Researcher: A loop aspartate stands out at this site, hydrogen-bonded to both a histidine and a tyrosine of the starting nanobody. It belongs to our target, a cytochrome c domain-containing protein from Flavobacteriaceae.

Target: MKKIFKILIIVFGGLLMHSCYYDDLVERPLPEIPDDQEILYATDIQVGIWDKKCTGCHNASNSLDLREGVSYNNLVPEYVIANNADTSPLFLQLLTGHGNTDGNEKAFIKGWINQGAKNN

Starting binder: QVQLQESGGGLVQPGGSLRLSCTASESISSLHNIGWYRQISGKERELVARITIKPGLIDYSDSVKGRFTITRDNTKNTVYLQMNSLKRGDTAVYYCNAIQYRNGLYRSIWGQGTQVTVSS

Predicted structure:
Amino acid sequence: MKKIFKILIIVFGGLLMHSCYYDDLVERPLPEIPDDQEILYATDIQVGIWDKKCTGCHNASNSLDLREGVSYNNLVPEYVIANNADTSPLFLQLLTGHGNTDGNEKAFIKGWINQGAKNN
Amino acid sequence: QVQLQESGGGLVQPGGSLRLSCTASESISSLHNIGWYRQISGKERELVARITIKPGLIDYSDSVKGRFTITRDNTKNTVYLQMNSLKRGDTAVYYCNAIQYRNGLYRSIWGQGTQVTVSS
């Protein structure tokens, strides 16, 4: 019984280490989004980014609610300057490491803003 | 790689003033943005003041607007935060952050932080 208990603890520890290893980041330039690829707010940004990484904290309990249906009007125009990601508070905050977004996610957000920050 | 060194924190009475300094190991003119963030105990790190180098845009949080002033001295590679009319609610660890952008690569660099305590 004690030997089996020690084996179970080691297995759990190994699983946690595997998860941490998966999160290793390699510094790379942001991917380029083709000029003719329209970035869709409802799917690429909301489902692809906000729902996965942000709404755990940015929900009804936060002054900035990023849940589906309310996120666009809470971000635009206060935190997003259409066509200017480099001065948009949203993008500047993500660049500091907030939200732990990866390079592809940052590229999509930058591209969406620079395409006019449409509610599409 | 860019390194940031903060100084100027300390203990001050309510209504008092402090000036924080953040010296970068590289030219500030080559950064994407540089600024001050703070962590009030029990809260998330929040923006205080930021300079976006192109086009020289300055952003303040609402909680410090009119009381704090961010400035830079390119010849000393230093940004300053002049903090006036300090309140007990300004007690926090203040961090300098710089964003570098080169060839599509964004890098976020944090200082070690300096404690500001507003207490009688």

Modeller: All structures and binding effects here are computed, with no measurements behind them. Numbering is sequential along each chain, not by an antibody scheme. Swaps are always in the binder, and the residues they touch are the target's.

Researcher: The first step is Thr52Val, Asn97Leu and Leu105Val. Thr52 in CDR2 grazes target Asp86, Thr87 and Leu92; in CDR3, Asn97 rests on Thr96 and Leu105 on Glu27 and Arg28. Could this cost some grip?

Modeller: No, the predicted grip tightens, and all three carry forward. Val52 settles against Leu92, Leu97 keeps Thr96, and Val105 adds Pro29, though binder Ser108 loses hold of Thr96. Better nonpolar contact may explain the gain.

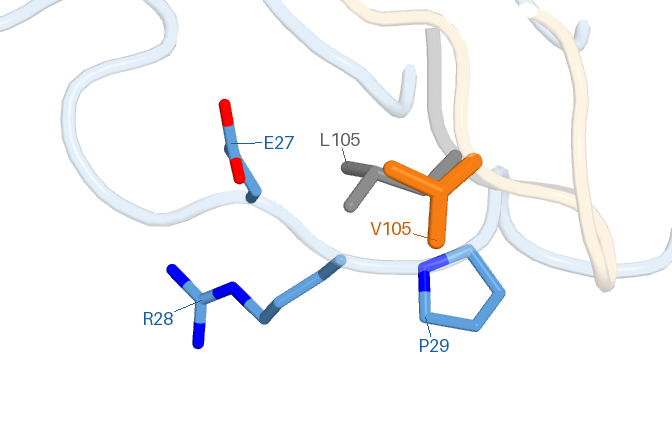
Leu105Val, old side chain gray and new orange, beside target Glu27, Arg28 and Pro29 in blue. Only one of the repeated predictions is pictured each time, with dashes for its possible hydrogen bonds; the text counts only contacts that most of the models share.

Researcher: In CDR3, Tyr106 lies against target Leu30, Phe91 and Leu95 and hydrogen-bonds to Asp86 and Lys110; Arg107 salt-bridges Glu27; Ser108 brushes Leu95. With Tyr106Ile, Arg107Asn and Ser108Met, where would binding move?

Modeller: Sharply downward, most likely. No reliable pose emerges, perhaps because isoleucine lacks tyrosine's hydroxyl and asparagine lacks arginine's charge.

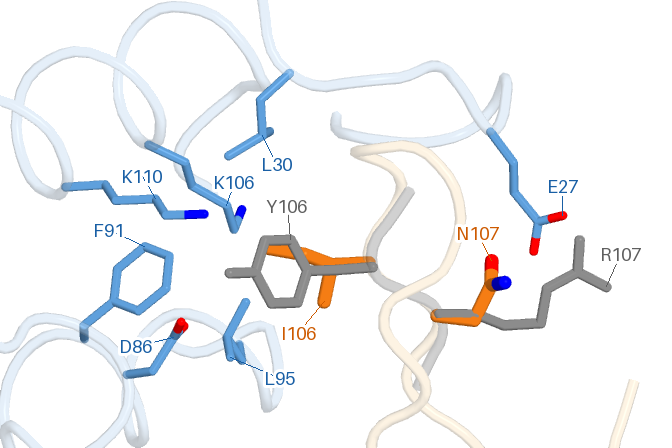
Tyr106Ile and Arg107Asn overlaid on the earlier pose, near target Glu27, Asp86 and Phe91.

Researcher: CDR2's Arg50 and Val52 press on target Leu92, which Asp59 skims. Do Arg50Lys, Val52Ser and Asp59Gly make the association less stable?

Modeller: Yes, far less stable in the prediction, with no dependable placement. Smaller side chains may leave that leucine poorly covered.

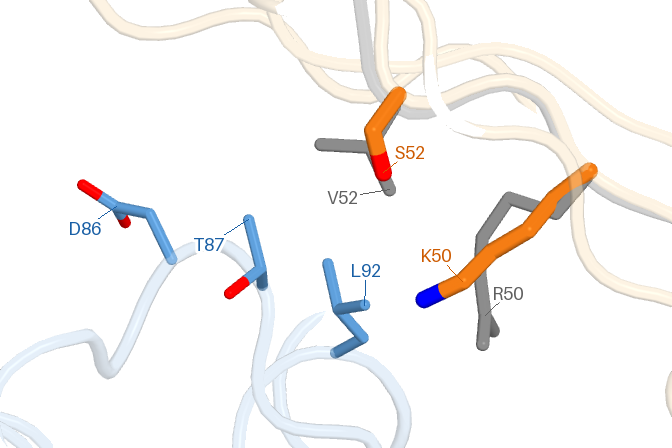
Arg50Lys and Val52Ser overlaid on the earlier pose, near target Asp86, Thr87 and Leu92.

Researcher: Leu97 touches target Thr96, and Tyr106 links Asp86 and Lys110. Can Leu97Asp with Tyr106Gln be regarded as beneficial?

Modeller: No, the pair is predicted to be very detrimental, and the pose is unresolved. Losing the ring or burying a charge could be responsible.

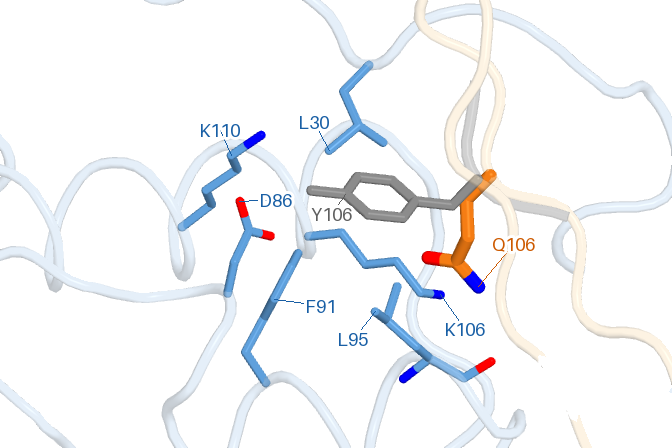
Tyr106Gln overlaid on the earlier pose, near target Asp86, Phe91 and Lys110.

Researcher: CDR1's Asn33 grazes target Leu92, CDR2's Ile58 has no steady contact, and Val105 spans Glu27 to Pro29. Could Asn33Glu, Ile58Leu and Val105Leu cost grip?

Modeller: Yes, the modelled grip loosens greatly. The binder sits differently, with Glu33 hydrogen-bonding to Thr87 and Leu105 just reaching Gln93. An added acid near target Asp86 may disfavor the old arrangement.

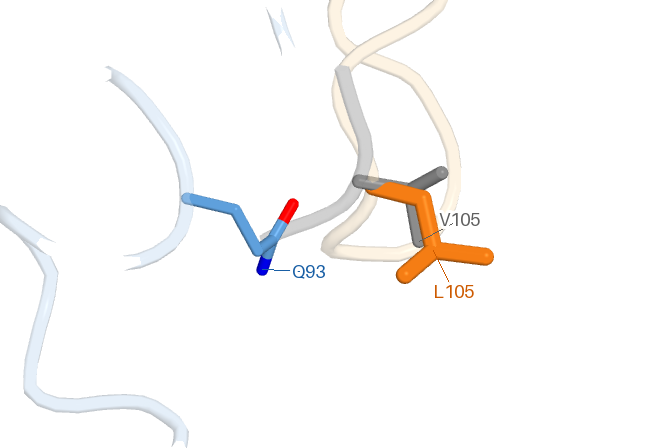
Val105Leu near target Gln93, with the old binder overlaid on the new pose.

Researcher: Val52 meets target Leu92, Leu97 meets Thr96, and Ser108 brushes Leu95. If the best design so far acquires Val52Ile, Leu97Asp and Ser108Arg, which way does binding go?

Modeller: Far downward, most likely, with no trustworthy pose. New charges may suit the uncharged Leu95 and Thr96 patch poorly.

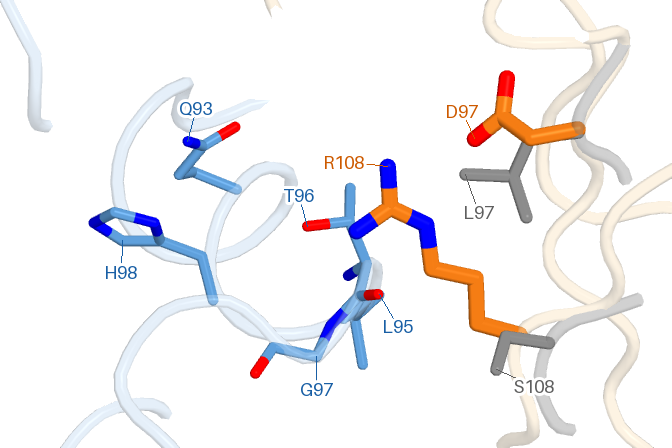
Ser108Arg and Leu97Asp overlaid on the earlier pose, near target Leu95 and Thr96.

Researcher: Asp59 skims target Leu92, and CDR3's Tyr101 skims Lys110. Do Asp59Tyr and Tyr101Asn destabilize the association?

Modeller: Yes, computed stability falls steeply, and no clear pose remains. Such faint original contacts don't explain it.

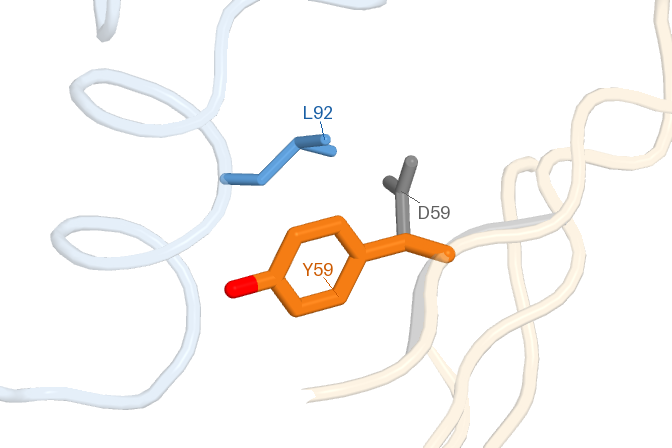
Asp59Tyr overlaid on the earlier pose, near target Leu92.

Researcher: Asn33 grazes target Leu92, and Leu97 rests on Thr96. Are Asn33Ala and the reversion Leu97Asn beneficial for engagement?

Modeller: Yes, the pair is predicted to help, and both are kept. Each touches its partner only lightly, while binder His32 moves its hydrogen bond to target Asp86's backbone. The smaller alanine may let CDR1 settle, but the contacts offer little explanation.

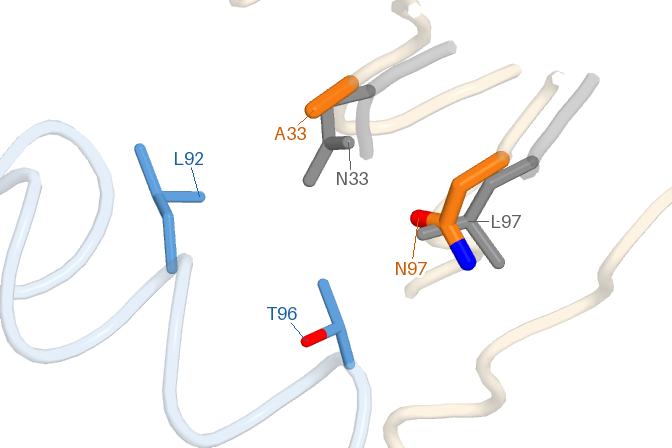
Leu97Asn and Asn33Ala beside target Leu92 and Thr96.

Researcher: So His32 bonds to target Asp86, CDR3's Ile99 touches Leu95, and Val105 spans Glu27 to Pro29. Could His32Asn, Ile99Leu and Val105Leu weaken the grip?

Modeller: Yes, the predicted grip loosens greatly, and the pose shifts. Leu99 adds Leu92 and Thr96, and Leu105 keeps its neighbors, but Asn32 loses Asp86 and binder Trp110 loses its hydrogen bond to Thr96. Releasing Asp86 may outweigh the added packing.

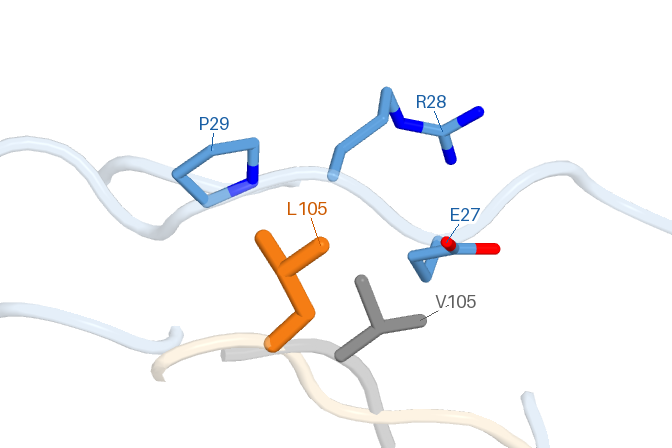
Val105Leu beside target Glu27, Arg28 and Pro29.

Researcher: His32 holds target Asp86, Ala33 grazes Leu92, and Ser108 now rests on Thr96. Where would His32Arg, Ala33Tyr and Ser108Val send binding?

Modeller: Steeply downward, by prediction. Arg32 salt-bridges Asp86 and Tyr33 meets Leu92, but Val108 makes only glancing contacts and binder Arg107 loses its bridge to Glu27. Bulk in CDR1 may unseat CDR3.

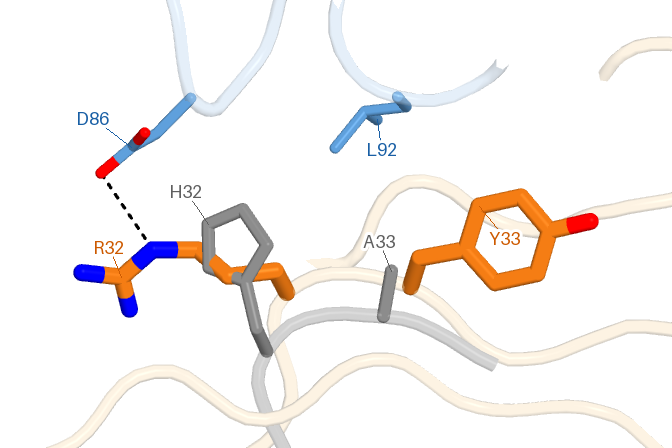
His32Arg and Ala33Tyr beside target Asp86 and Leu92.

Researcher: Arg50 leans on target Leu92, CDR3's Gly104 skims Pro29 and Leu30, and Ser108 touches Thr96. Do Arg50Asn, Gly104Leu and Ser108Tyr make the complex less stable?

Modeller: Yes, much less stable as modelled. Leu104 meets Pro29 and Tyr108 covers Leu95 to Gly97, while Asn50 hardly reaches Leu92. The added contact may not repay losing arginine's reach or glycine's flexibility.

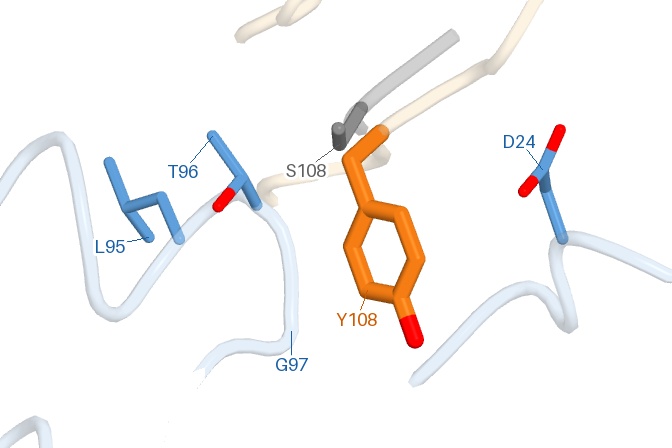
Ser108Tyr beside target Leu95, Thr96 and Gly97.

Researcher: With His32 on target Asp86 and Val105 along Glu27 to Pro29, can His32Leu plus Val105Leu count as beneficial?

Modeller: No, this step is predicted to be inconsequential and isn't kept. Leu32 touches Asp86 and Leu92 without the hydrogen bond, and Leu105 drops Glu27. Gains and losses may cancel.

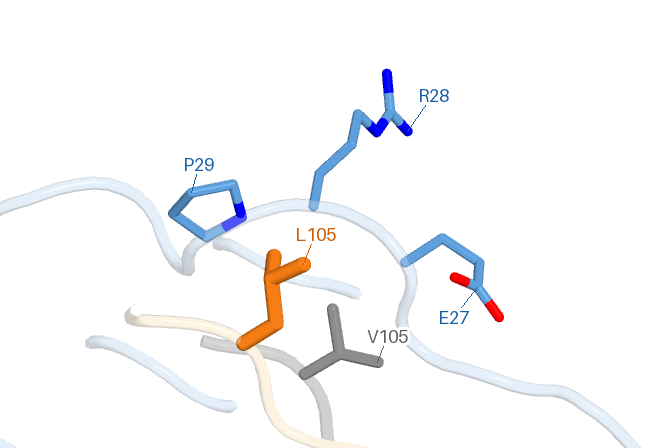
Val105Leu beside target Glu27, Arg28 and Pro29.

Researcher: Asp59 now brushes target Pro89, Val105 spans Glu27 to Pro29, and Ser108 meets Thr96. Could Asp59Met, Val105Leu and Ser108Thr cost grip?

Modeller: Yes, the expected grip loosens. Met59 covers Pro89 and Leu92, and Thr108 keeps Thr96, but Leu105 gives up Pro29 and binder Trp110 loses its hydrogen bond. These mixed changes single out no cause.

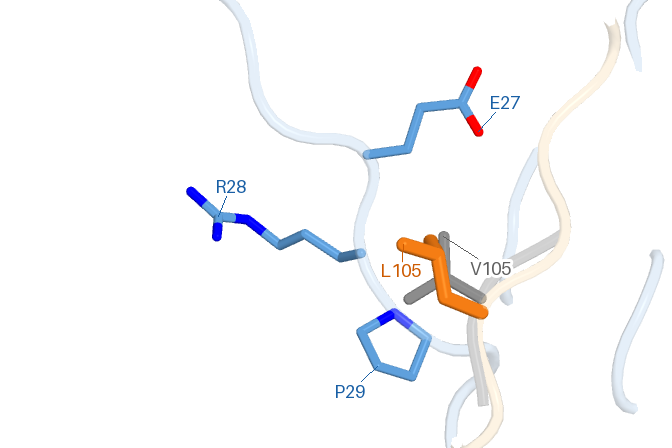
Val105Leu with target Glu27, Arg28 and Pro29.

Researcher: Arg50 touches target Leu92, Gly104 skims Pro29 and Leu30, and Arg107 pairs with Glu27. Given Arg50Lys, Gly104Pro and Arg107Asn, which direction does binding take?

Modeller: Far downward, most likely, without a credible pose. Proline may distort the loop, and asparagine cannot form the salt bridge.

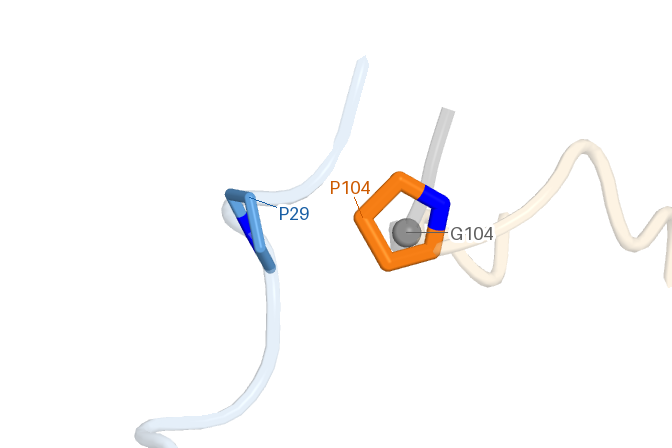
Gly104Pro beside target Pro29.

Researcher: Ile99 sits against target Leu95, and Gly104 near Pro29 and Leu30. Do Ile99Ser and Gly104Gln reduce stability?

Modeller: Yes, the predicted association is far less stable, and its geometry is uncertain. Serine may leave a hydrophobic gap, or glutamine may strain the loop.

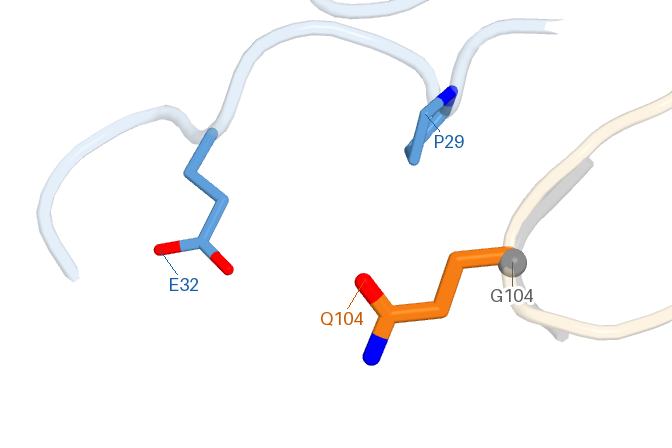
Gly104Gln overlaid on the earlier pose, near target Pro29 and Glu32.

Researcher: His32 bonds to target Asp86, CDR1's Ile34 has no steady contact, and CDR2's Pro55 grazes Thr87. Can His32Leu, Ile34Val and Pro55Thr be considered beneficial?

Modeller: Yes, predicted engagement improves, and all three are kept. Leu32 touches Asp86 and Leu92, Thr55 settles on Thr87, and Val34 stays out of contact. Binder Ala33 closes on Leu92, while Tyr37 and Arg50 hydrogen-bond to target Gln93. His32Leu alongside Val105Leu changes little, so its companions probably matter.

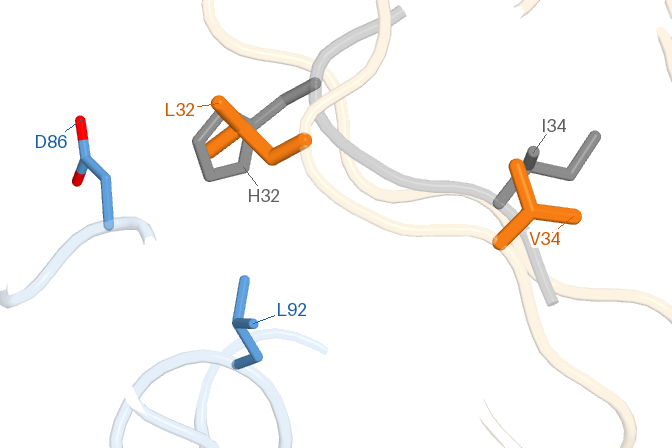
His32Leu and Ile34Val with target Asp86 and Leu92.

Researcher: Leu32 covers target Asp86 and Leu92, Tyr106 still links Asp86 and Lys110, and Ser108 brushes Leu95 and Thr96. Could Leu32Ile, Tyr106Arg and Ser108Lys cost grip?

Modeller: Yes, the computed grip loosens drastically, leaving no convincing pose. Arginine probably fits badly among hydrophobic residues next to target Lys110.

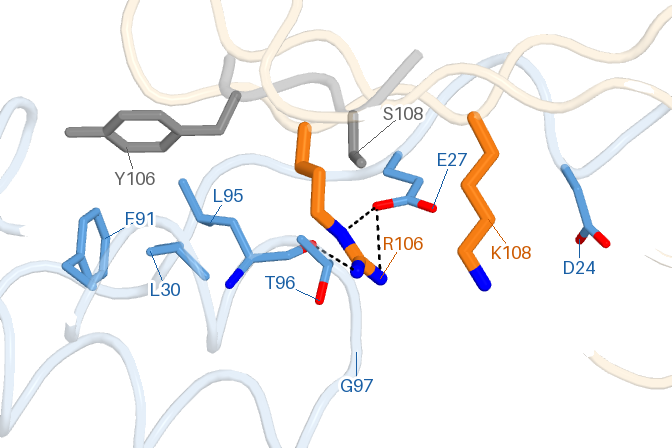
Tyr106Arg and Ser108Lys near target Leu30, Phe91, Leu95 and Thr96.

Researcher: Which design is best overall?

Modeller: The one carrying His32Leu, Asn33Ala, Ile34Val, Thr52Val, Pro55Thr and Leu105Val. It is predicted to bind far better than the start, with a confidently modelled interface.

Final binder: QVQLQESGGGLVQPGGSLRLSCTASESISSLLAVGWYRQISGKERELVARIVIKTGLIDYSDSVKGRFTITRDNTKNTVYLQMNSLKRGDTAVYYCNAIQYRNGVYRSIWGQGTQVTVSS

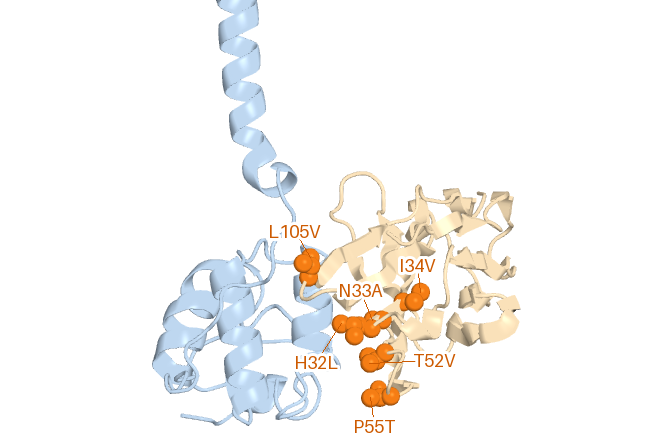
The final complex, target pale blue and binder pale orange, with changed side chains as orange spheres.

Researcher: What does this target want from a binder?

Modeller: The swaps come in groups, so individual roles are inferences. In CDR3, the predictions favor Tyr106, whose ring meets target Leu30, Phe91 and Leu95 while it hydrogen-bonds to Asp86 and Lys110. Around it they favor positive Arg107 opposite Glu27, compact Val105 along Glu27 to Pro29, flexible Gly104, and hydrophobic Ile99 against Leu95.

They also favor surrounding target Leu92 with modest nonpolar side chains, namely binder Leu32, Ala33 and Val52. Binder Thr55 suits Thr87, Tyr37 and Arg50 offer hydrogen bonds to Gln93, and Trp110 covers Thr96.

They disfavor variants that replace binder Tyr106, Arg107, Arg50, Ile99 or Gly104, put aspartate at 97, add bulk or charge at 33, or enlarge Ser108. A new contact is little help if it comes at the expense of those already holding the binder in place.